Interviewer: The target is a DUF3077 domain-containing protein from Burkholderiaceae: MSKEILDSDGLPGHDYFLDAVNHIDDAVANNTIAAGAAKGLVYSLVETLGSMVGDPDLPSHLKSGYMGALDLAVELEAKLSKLR

The starting design is a 94-residue minibinder: SEKAKRKIIEDLKMIEKLGLELAKVDDPDEKRKLLYRIYAHYIIILALLVFLDIKQLKEIRKETKKVRSKVVDEPRRLLQQIIEIIDIAIKEMS

Here is the predicted structure of the unmutated complex.
């Protein structure tokens, strides 16, 4: 059972999100996952990260890391929208 | 892979635990902590789905439905999204 890695405020560190986005990006680049499923995954990734980044009560020390993960997810979503 | 499937099941159990606790808590700061932990487990599950074959996807769909039946509100919505993504993946692999 893997242990949660939380910051001093009890919130997840940004590496959870960044690692997941990079992993999905790799799967898309390697054609490991079909386009429809990939679009669904990435849409939900952007929606979820956006909800946290848009929270005015998100502690300021987490904002840059969470925003970084969101920016990568948005780039991946744009890349997928150009695929058939 | 079997390792990815086992990890997904562990994360689903965490979403169940945290989702049940989330329904009991009124403090906004505690709710945020629980919800963002749920989001972390959720996003890990999404990333691991890419390692599953059709048989494993069907197994995870079944386990996800079990947890969905026990939780409400946002955790329930997230689990429904997992099911929908799995259904798309199975259709594309068929």
């Amino acid at each position: 059972m893997s242990k949660e890695i939380l910051d001093s405020d009890g919130l997840p560190g940004h590496d959870y999100f960044l690692d997941a986005v990079n992993h999905i990006d790799d799967a898309v680049a390697n054609n490991t996952i079909a386009a429809g499923a990939a679009k669904g995954l990435v849409y939900s990734l952007v929606e979820t990260l956006g909800s946290m980044v848009g929270d005015p009560d998100l502690p300021s020390h987490l904002k840059s890391g969470y925003m970084g993960a969101l920016d990568l997810a948005v780039e991946l979503e744009a890349k997928l929208s150009k695929l058939r | 892979s079997e390792k990815a499937k086992r990890k997904i099941i562990e994360d689903l159990k965490m979403i169940e635990k945290l989702g049940l606790e989330l329904a009991k808590v009124d403090d906004p700061d505690e709710k945020r902590k629980l919800l963002y932990r749920i989001y972390a487990h959720y996003i890990i599950i999404l990333a691991l789905l890419v390692f599953l074959d059709i048989k494993q996807l069907k197994e995870i769909r079944k386990e996800t439905k079990k947890v969905r039946s026990k939780v409400v509100d946002e955790p329930r919505r997230l689990l429904q999204q997992i099911i929908e993504i799995i259904d798309i993946a199975i259709k594309e692999m068929s």

How does it sit?

Designer: The binder's second helix lies along the target's helices and reaches its loops, with hydrophobic side chains in the middle and salt bridges at one end. The fourth helix runs alongside, and the first touches the target's amino terminus. All structures and changes in binding here are computed rather than measured.

Interviewer: Binder Leu49, on the second helix, only grazes target Leu41. Could you tell me whether leucine 49 to alanine makes a weaker binder?

Designer: Not weaker, just about equivalent in the prediction. Alanine makes no steady contact, which suggests the leucine contributes little. The starting sequence remains the working design, which changes only when a variant improves on it.

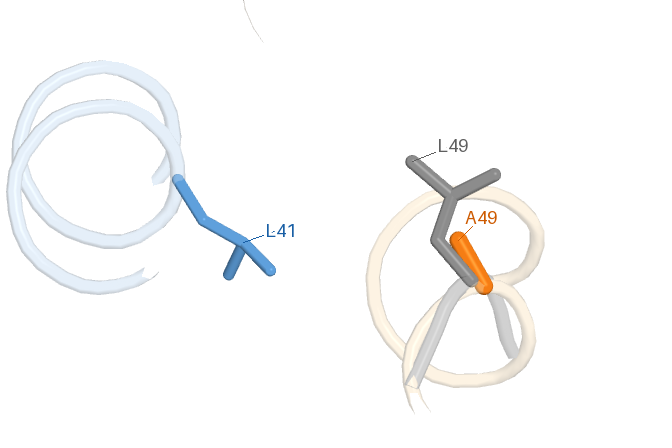
Leucine 49 to alanine beside target Leu41, with the old side chain gray, the new one orange and target residues blue. Here and below, any dashes link polar atoms that lie close in one sampled model; the text goes by what most predictions agree on, which may be fewer bonds.

Interviewer: On the same helix, Arg32 forms salt bridges with target Asp55 and Asp57. Does arginine 32 to methionine help or hurt?

Designer: It hurts predicted binding badly. Methionine rests against target Asp57 and Leu58, but the salt bridges are gone. This acidic loop probably needs a positive partner.

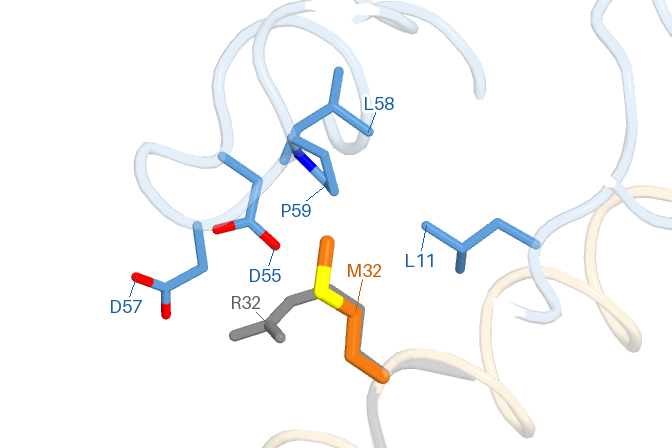
Arginine 32 to methionine near target Asp55, Asp57 and Leu58.

Interviewer: Binder Leu46 leans on Leu41 in a target helix. Your verdict on leucine 46 to tryptophan?

Designer: Strongly detrimental, as modelled. Tryptophan touches target Gly40, Leu41 and Ser44, but other binder residues lose contact with target Ile24, Leu49 and Tyr66. The bulky ring may wedge the helices apart.

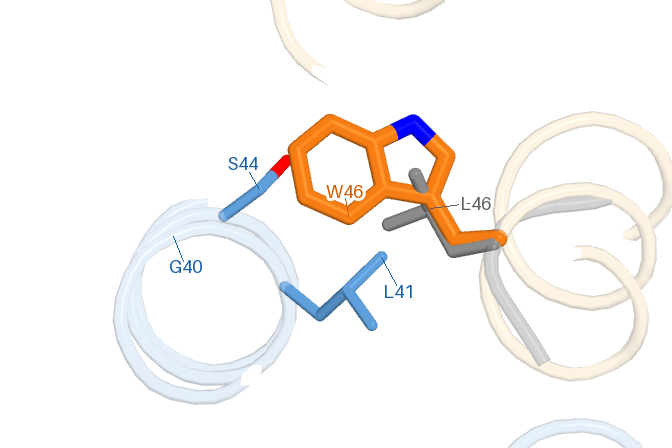
Leucine 46 to tryptophan with target Gly40, Leu41 and Ser44.

Interviewer: Binder Arg37 makes a salt bridge with target Glu4 and touches Leu6. How would binding shift with arginine 37 to lysine?

Designer: It is expected to weaken sharply. Lysine only brushes the target, the salt bridge disappears, and binder His41 also loses Glu4. Charge alone seems insufficient without arginine's reach and its broad, hydrogen-bonding tip.

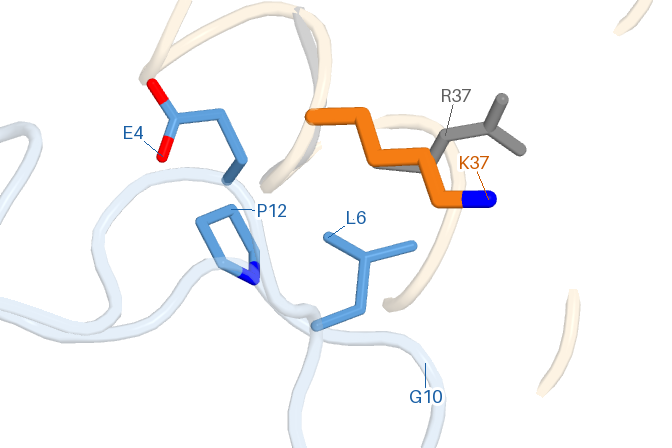
Arginine 37 to lysine near target Glu4, Leu6, Gly10 and Pro12.

Interviewer: On the fourth helix, Ile85 covers target Gly40 and Leu41. Does isoleucine 85 to valine compromise recognition?

Designer: No, predicted recognition is essentially unaffected. Valine covers the same residues, so a smaller branched side chain appears sufficient. The working design keeps isoleucine.

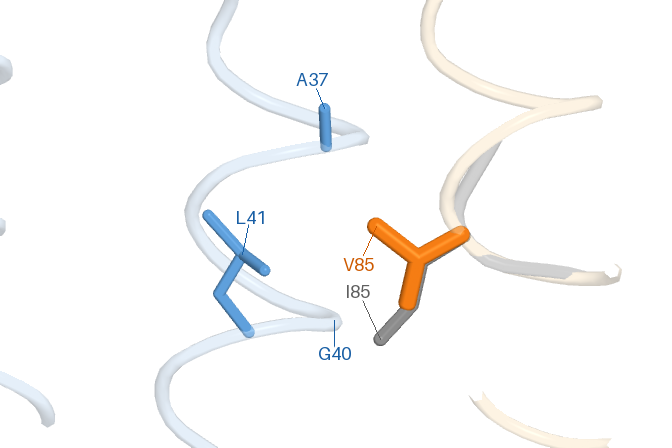
Isoleucine 85 to valine beside target Ala37, Gly40 and Leu41.

Interviewer: Binder His41 hydrogen-bonds to target Glu4. I wonder whether histidine 41 to glutamate makes a weaker binder.

Designer: Yes, a weaker one is predicted. Glutamate bonds to target Tyr16 instead and gives up Glu4, plausibly because the negative charges repel each other.

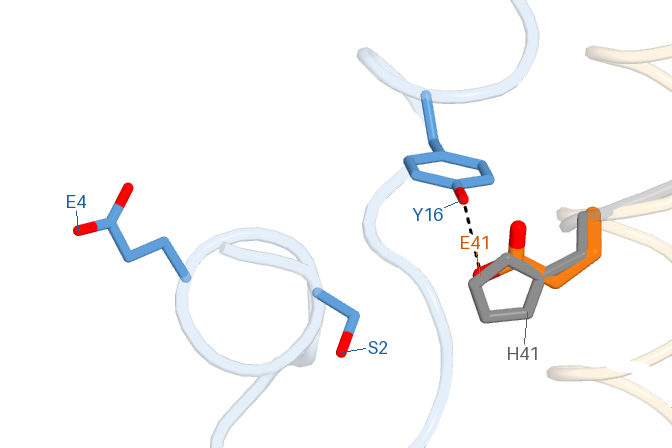
Histidine 41 to glutamate with target Ser2, Glu4 and Tyr16.

Interviewer: Late in the second helix, Val50 meets target Ala27 and Ile33. Does valine 50 to tyrosine help or hurt?

Designer: It hurts, by the prediction. Tyrosine keeps those neighbours and adds target Leu41, so the contacts don't explain the loss. Its large, polar-tipped ring may fit awkwardly.

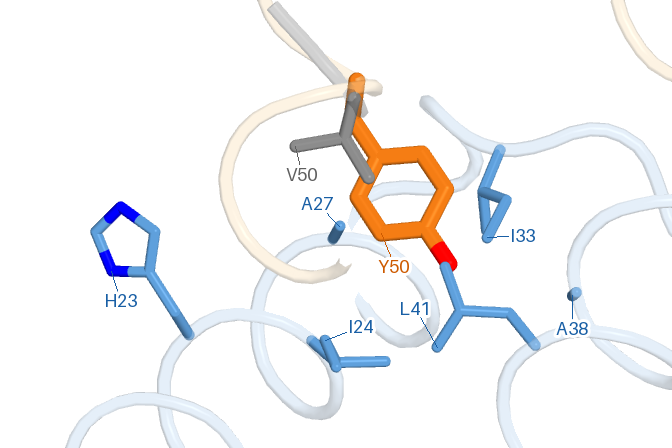
Valine 50 to tyrosine near target Ala27, Ile33 and Leu41.

Interviewer: Binder Tyr36 nestles among target Leu11, Pro12, Met52, Leu58 and Tyr66, and hydrogen-bonds to Asp55. Verdict on tyrosine 36 to methionine?

Designer: Highly detrimental to computed binding. Methionine loses Pro12, Tyr66 and the hydrogen bond, while binder Arg37 loses its salt bridge to target Glu4. A flexible chain probably cannot fill this pocket as a broad ring does.

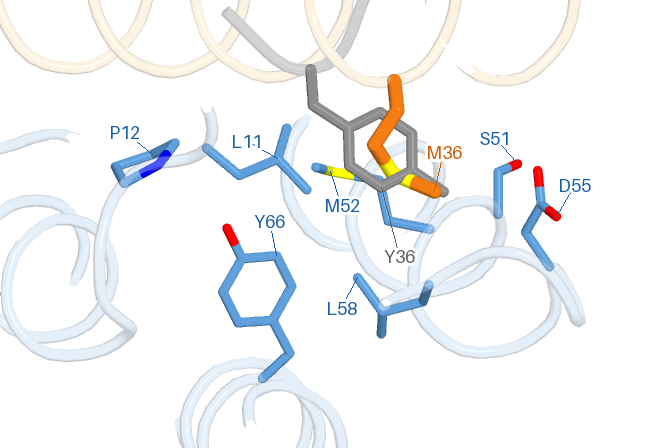
Tyrosine 36 to methionine among target Leu11, Pro12, Met52, Asp55, Leu58 and Tyr66.

Interviewer: Midway along the second helix, Ile44 touches target Tyr16. How would binding shift if the binder took on isoleucine 44 to glutamine?

Designer: It is predicted to strengthen. Glutamine stays against Tyr16 and adds a hydrogen bond to it, although binder Lys7 loses its bond to target Ser2. An amide may suit that partly polar tyrosine better than a hydrocarbon does. Gln44 enters the working design.

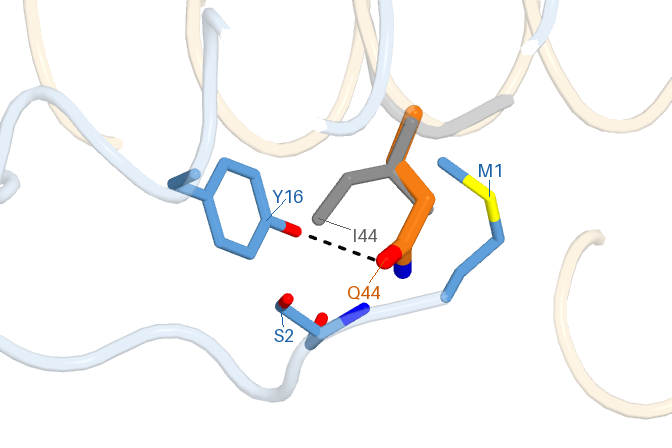
Isoleucine 44 to glutamine with target Met1, Ser2 and Tyr16.

Interviewer: Gln81, on the fourth helix, hydrogen-bonds to target Ser44. Does glutamine 81 to threonine compromise recognition?

Designer: No, modelled recognition stays about level. The shorter threonine hardly reaches Ser44, so that bond seems dispensable, perhaps because binder Tyr42 also engages the serine. Gln81 stays.

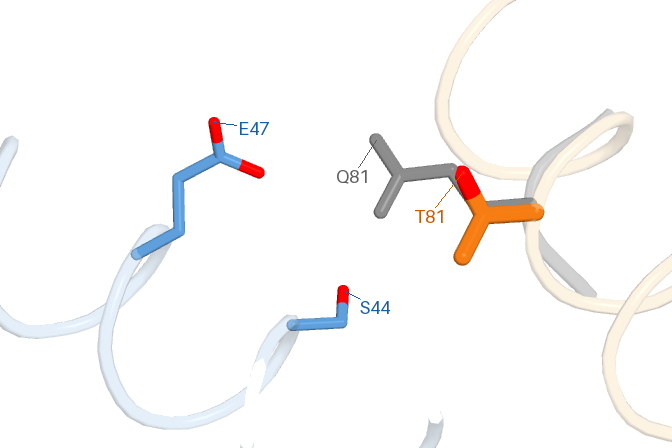
Glutamine 81 to threonine near target Ser44 and Glu47.

Interviewer: Back to binder Tyr36, in its pocket and bonded to target Asp55. Might you tell me if tyrosine 36 to phenylalanine weakens the binder?

Designer: Not weaker; the prediction is roughly equivalent. Phenylalanine loses the hydrogen bond and target Leu58 but, unlike methionine, keeps Pro12 and Tyr66. Together these variants suggest that the ring matters more than the hydroxyl. Tyrosine is retained.

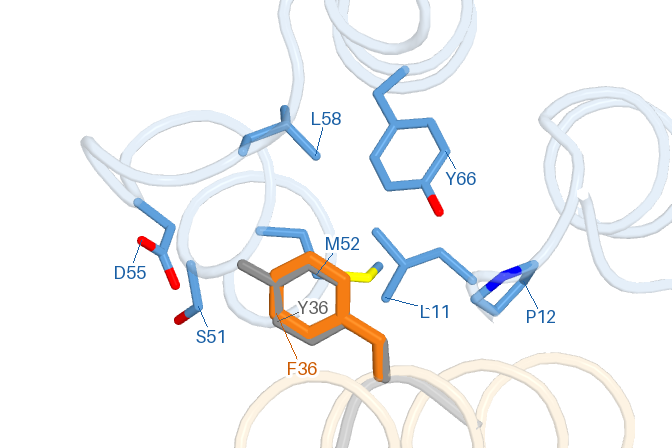
Tyrosine 36 to phenylalanine among target Pro12, Met52, Asp55, Leu58 and Tyr66.

Interviewer: Nearby, binder Lys33 lies against target Leu11. Does lysine 33 to arginine help or hurt?

Designer: Neither, as computed. Arginine extends along the target loop to Asp9 and Gly10 as well, but forms no salt bridge, which may be why the extra contact brings little. Lysine stays.

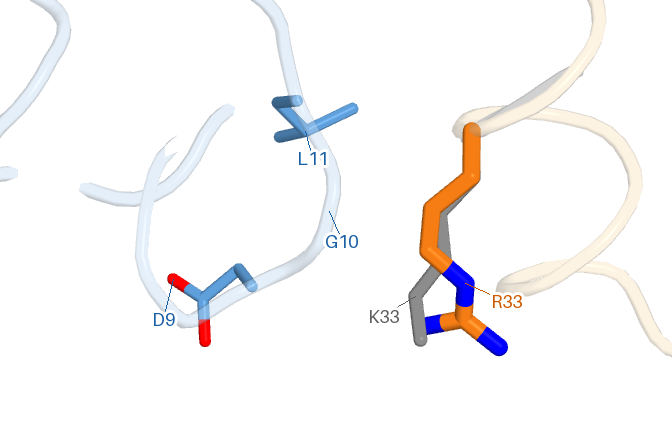
Lysine 33 to arginine beside target Asp9, Gly10 and Leu11.

Interviewer: Near the end of the fourth helix, Glu92 touches target Ala34 and hydrogen-bonds to the backbone of Gly36 and Ala37. Verdict on glutamate 92 to lysine?

Designer: Very detrimental in the prediction. Only the Ala34 contact survives, and binder Gln81 loses its bond to target Ser44. Backbone NH groups at the start of a helix welcome a negatively charged acceptor, so lysine probably fails because it cannot cap them.

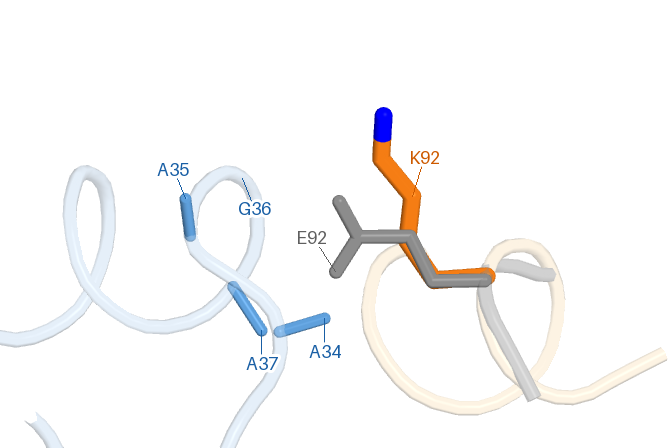
Glutamate 92 to lysine near target Ala34, Gly36 and Ala37.

Interviewer: And at that same stretch of backbone, how would binding shift with glutamate 92 to arginine?

Designer: It is again expected to weaken greatly. Arginine also holds only target Ala34, and the same hydrogen bonds vanish. Like lysine, it offers donors where the target appears to need an acceptor, so Glu92 remains.

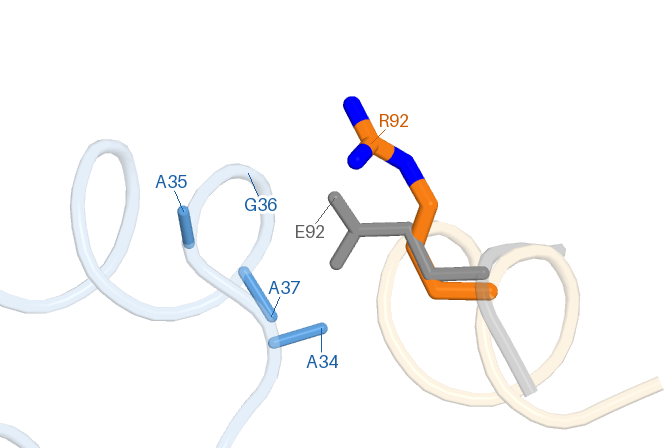
Glutamate 92 to arginine near target Ala34, Gly36 and Ala37.

Interviewer: On the second helix, Tyr42 touches target Ser44 and hydrogen-bonds to it. Does tyrosine 42 to histidine compromise recognition?

Designer: No, predicted recognition improves. Histidine keeps the bond, while binder Tyr36 gains one to the backbone of target Met52. Binder Tyr39 and Leu46 also pick up target Ser51 and Ser44, respectively. The smaller ring may let the helix settle closer. His42 joins Gln44 in the working design.

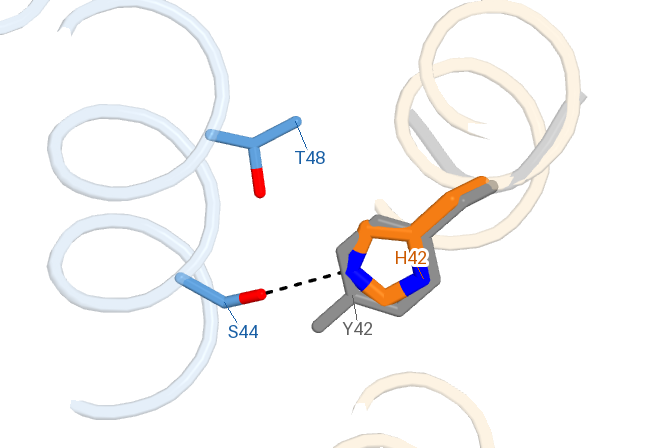
Tyrosine 42 to histidine with target Ser44 and Thr48.

Interviewer: Glu10, on the first helix, now hydrogen-bonds to the backbone of target Met1 and Ser2. I wonder if glutamate 10 to serine makes a weaker binder.

Designer: Not weaker, just comparable, as modelled. Serine keeps the Ser2 bond and lets go of Met1. A chain end is often mobile, so holding it may be worth little. Glutamate is kept.

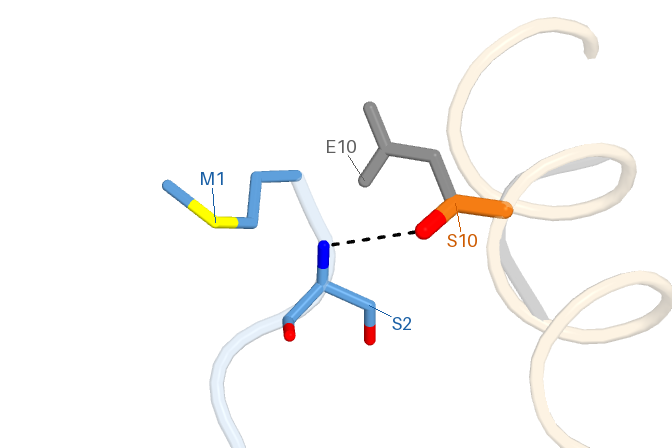
Glutamate 10 to serine beside target Met1 and Ser2.

Interviewer: Ala47, on the second helix, sits against target Ala20 and Ile24. Does alanine 47 to glycine help or hurt?

Designer: It helps predicted binding. Glycine itself only skims the surface, but binder Val50 gains target His23 and Ile24, while binder Ala40 loses target Phe17. Glycine usually costs helix stability, yet removing the methyl may allow a closer approach here. Gly47 is carried forward.

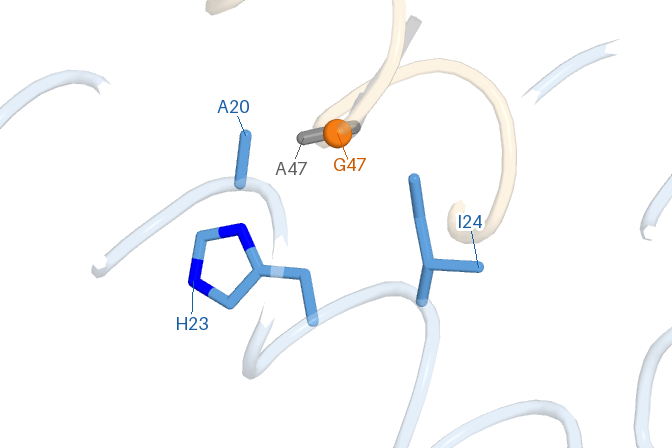
Alanine 47 to glycine near target Ala20, His23 and Ile24.

Interviewer: Binder Ile43 fits among target Phe17, Leu45, Thr48 and Leu49. Verdict on isoleucine 43 to threonine?

Designer: Neutral, by the prediction. Threonine retains Phe17 and Leu45 but loses Thr48 and Leu49. Its similar branched shape may help, though the contacts don't explain why this mostly hydrophobic patch tolerates the substitution. Isoleucine stays.

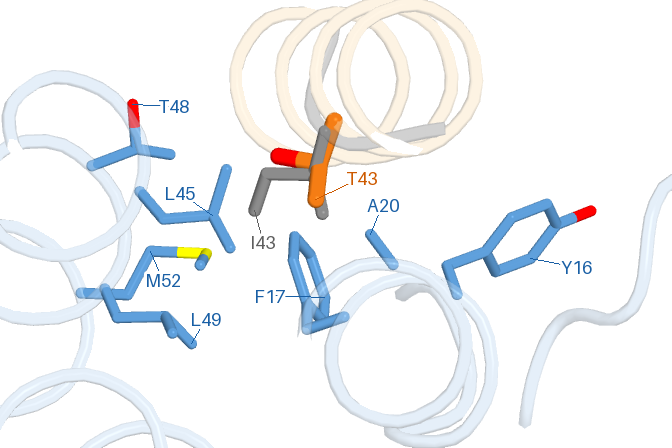
Isoleucine 43 to threonine among target Phe17, Leu45, Thr48 and Leu49.

Interviewer: Which design comes out best overall?

Designer: The one combining isoleucine 44 to glutamine, tyrosine 42 to histidine and alanine 47 to glycine. It is predicted to bind far better than the start, and its interface is modelled with confidence.

Its sequence is: SEKAKRKIIEDLKMIEKLGLELAKVDDPDEKRKLLYRIYAHHIQILGLLVFLDIKQLKEIRKETKKVRSKVVDEPRRLLQQIIEIIDIAIKEMS

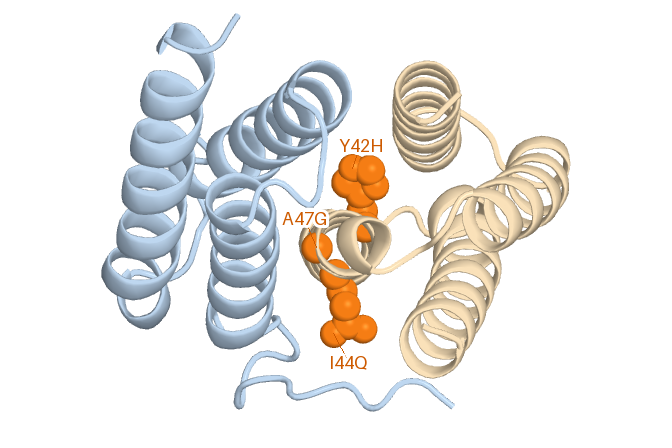
The whole final complex, with the target pale blue, the binder pale orange and side chains that differ from the start as orange spheres.

Interviewer: So what does this target want from a binder?

Designer: The predictions favor an aromatic ring at binder position 36 and specific polar anchors. These are Arg32 for target Asp55 and Asp57, Arg37 and His41 for target Glu4, and Glu92 for the backbone of target Gly36 and Ala37.

Along the second helix they favor a close fit, with histidine at 42, glycine at 47 and modest hydrophobic side chains at 46 and 50. Glutamine is preferred at 44, although in the final model it touches target Tyr16 without the hydrogen bond. Binder positions 10, 33, 43, 49, 81 and 85 each tolerate the substitution tried.

They argue against large rings at binder positions 46 and 50, methionine at 32 or 36, lysine at 37, glutamate at 41 and a positive charge at 92. Touching more of the target is not enough to improve predicted binding, and a smaller side chain can do better when it seems to let its neighbours settle.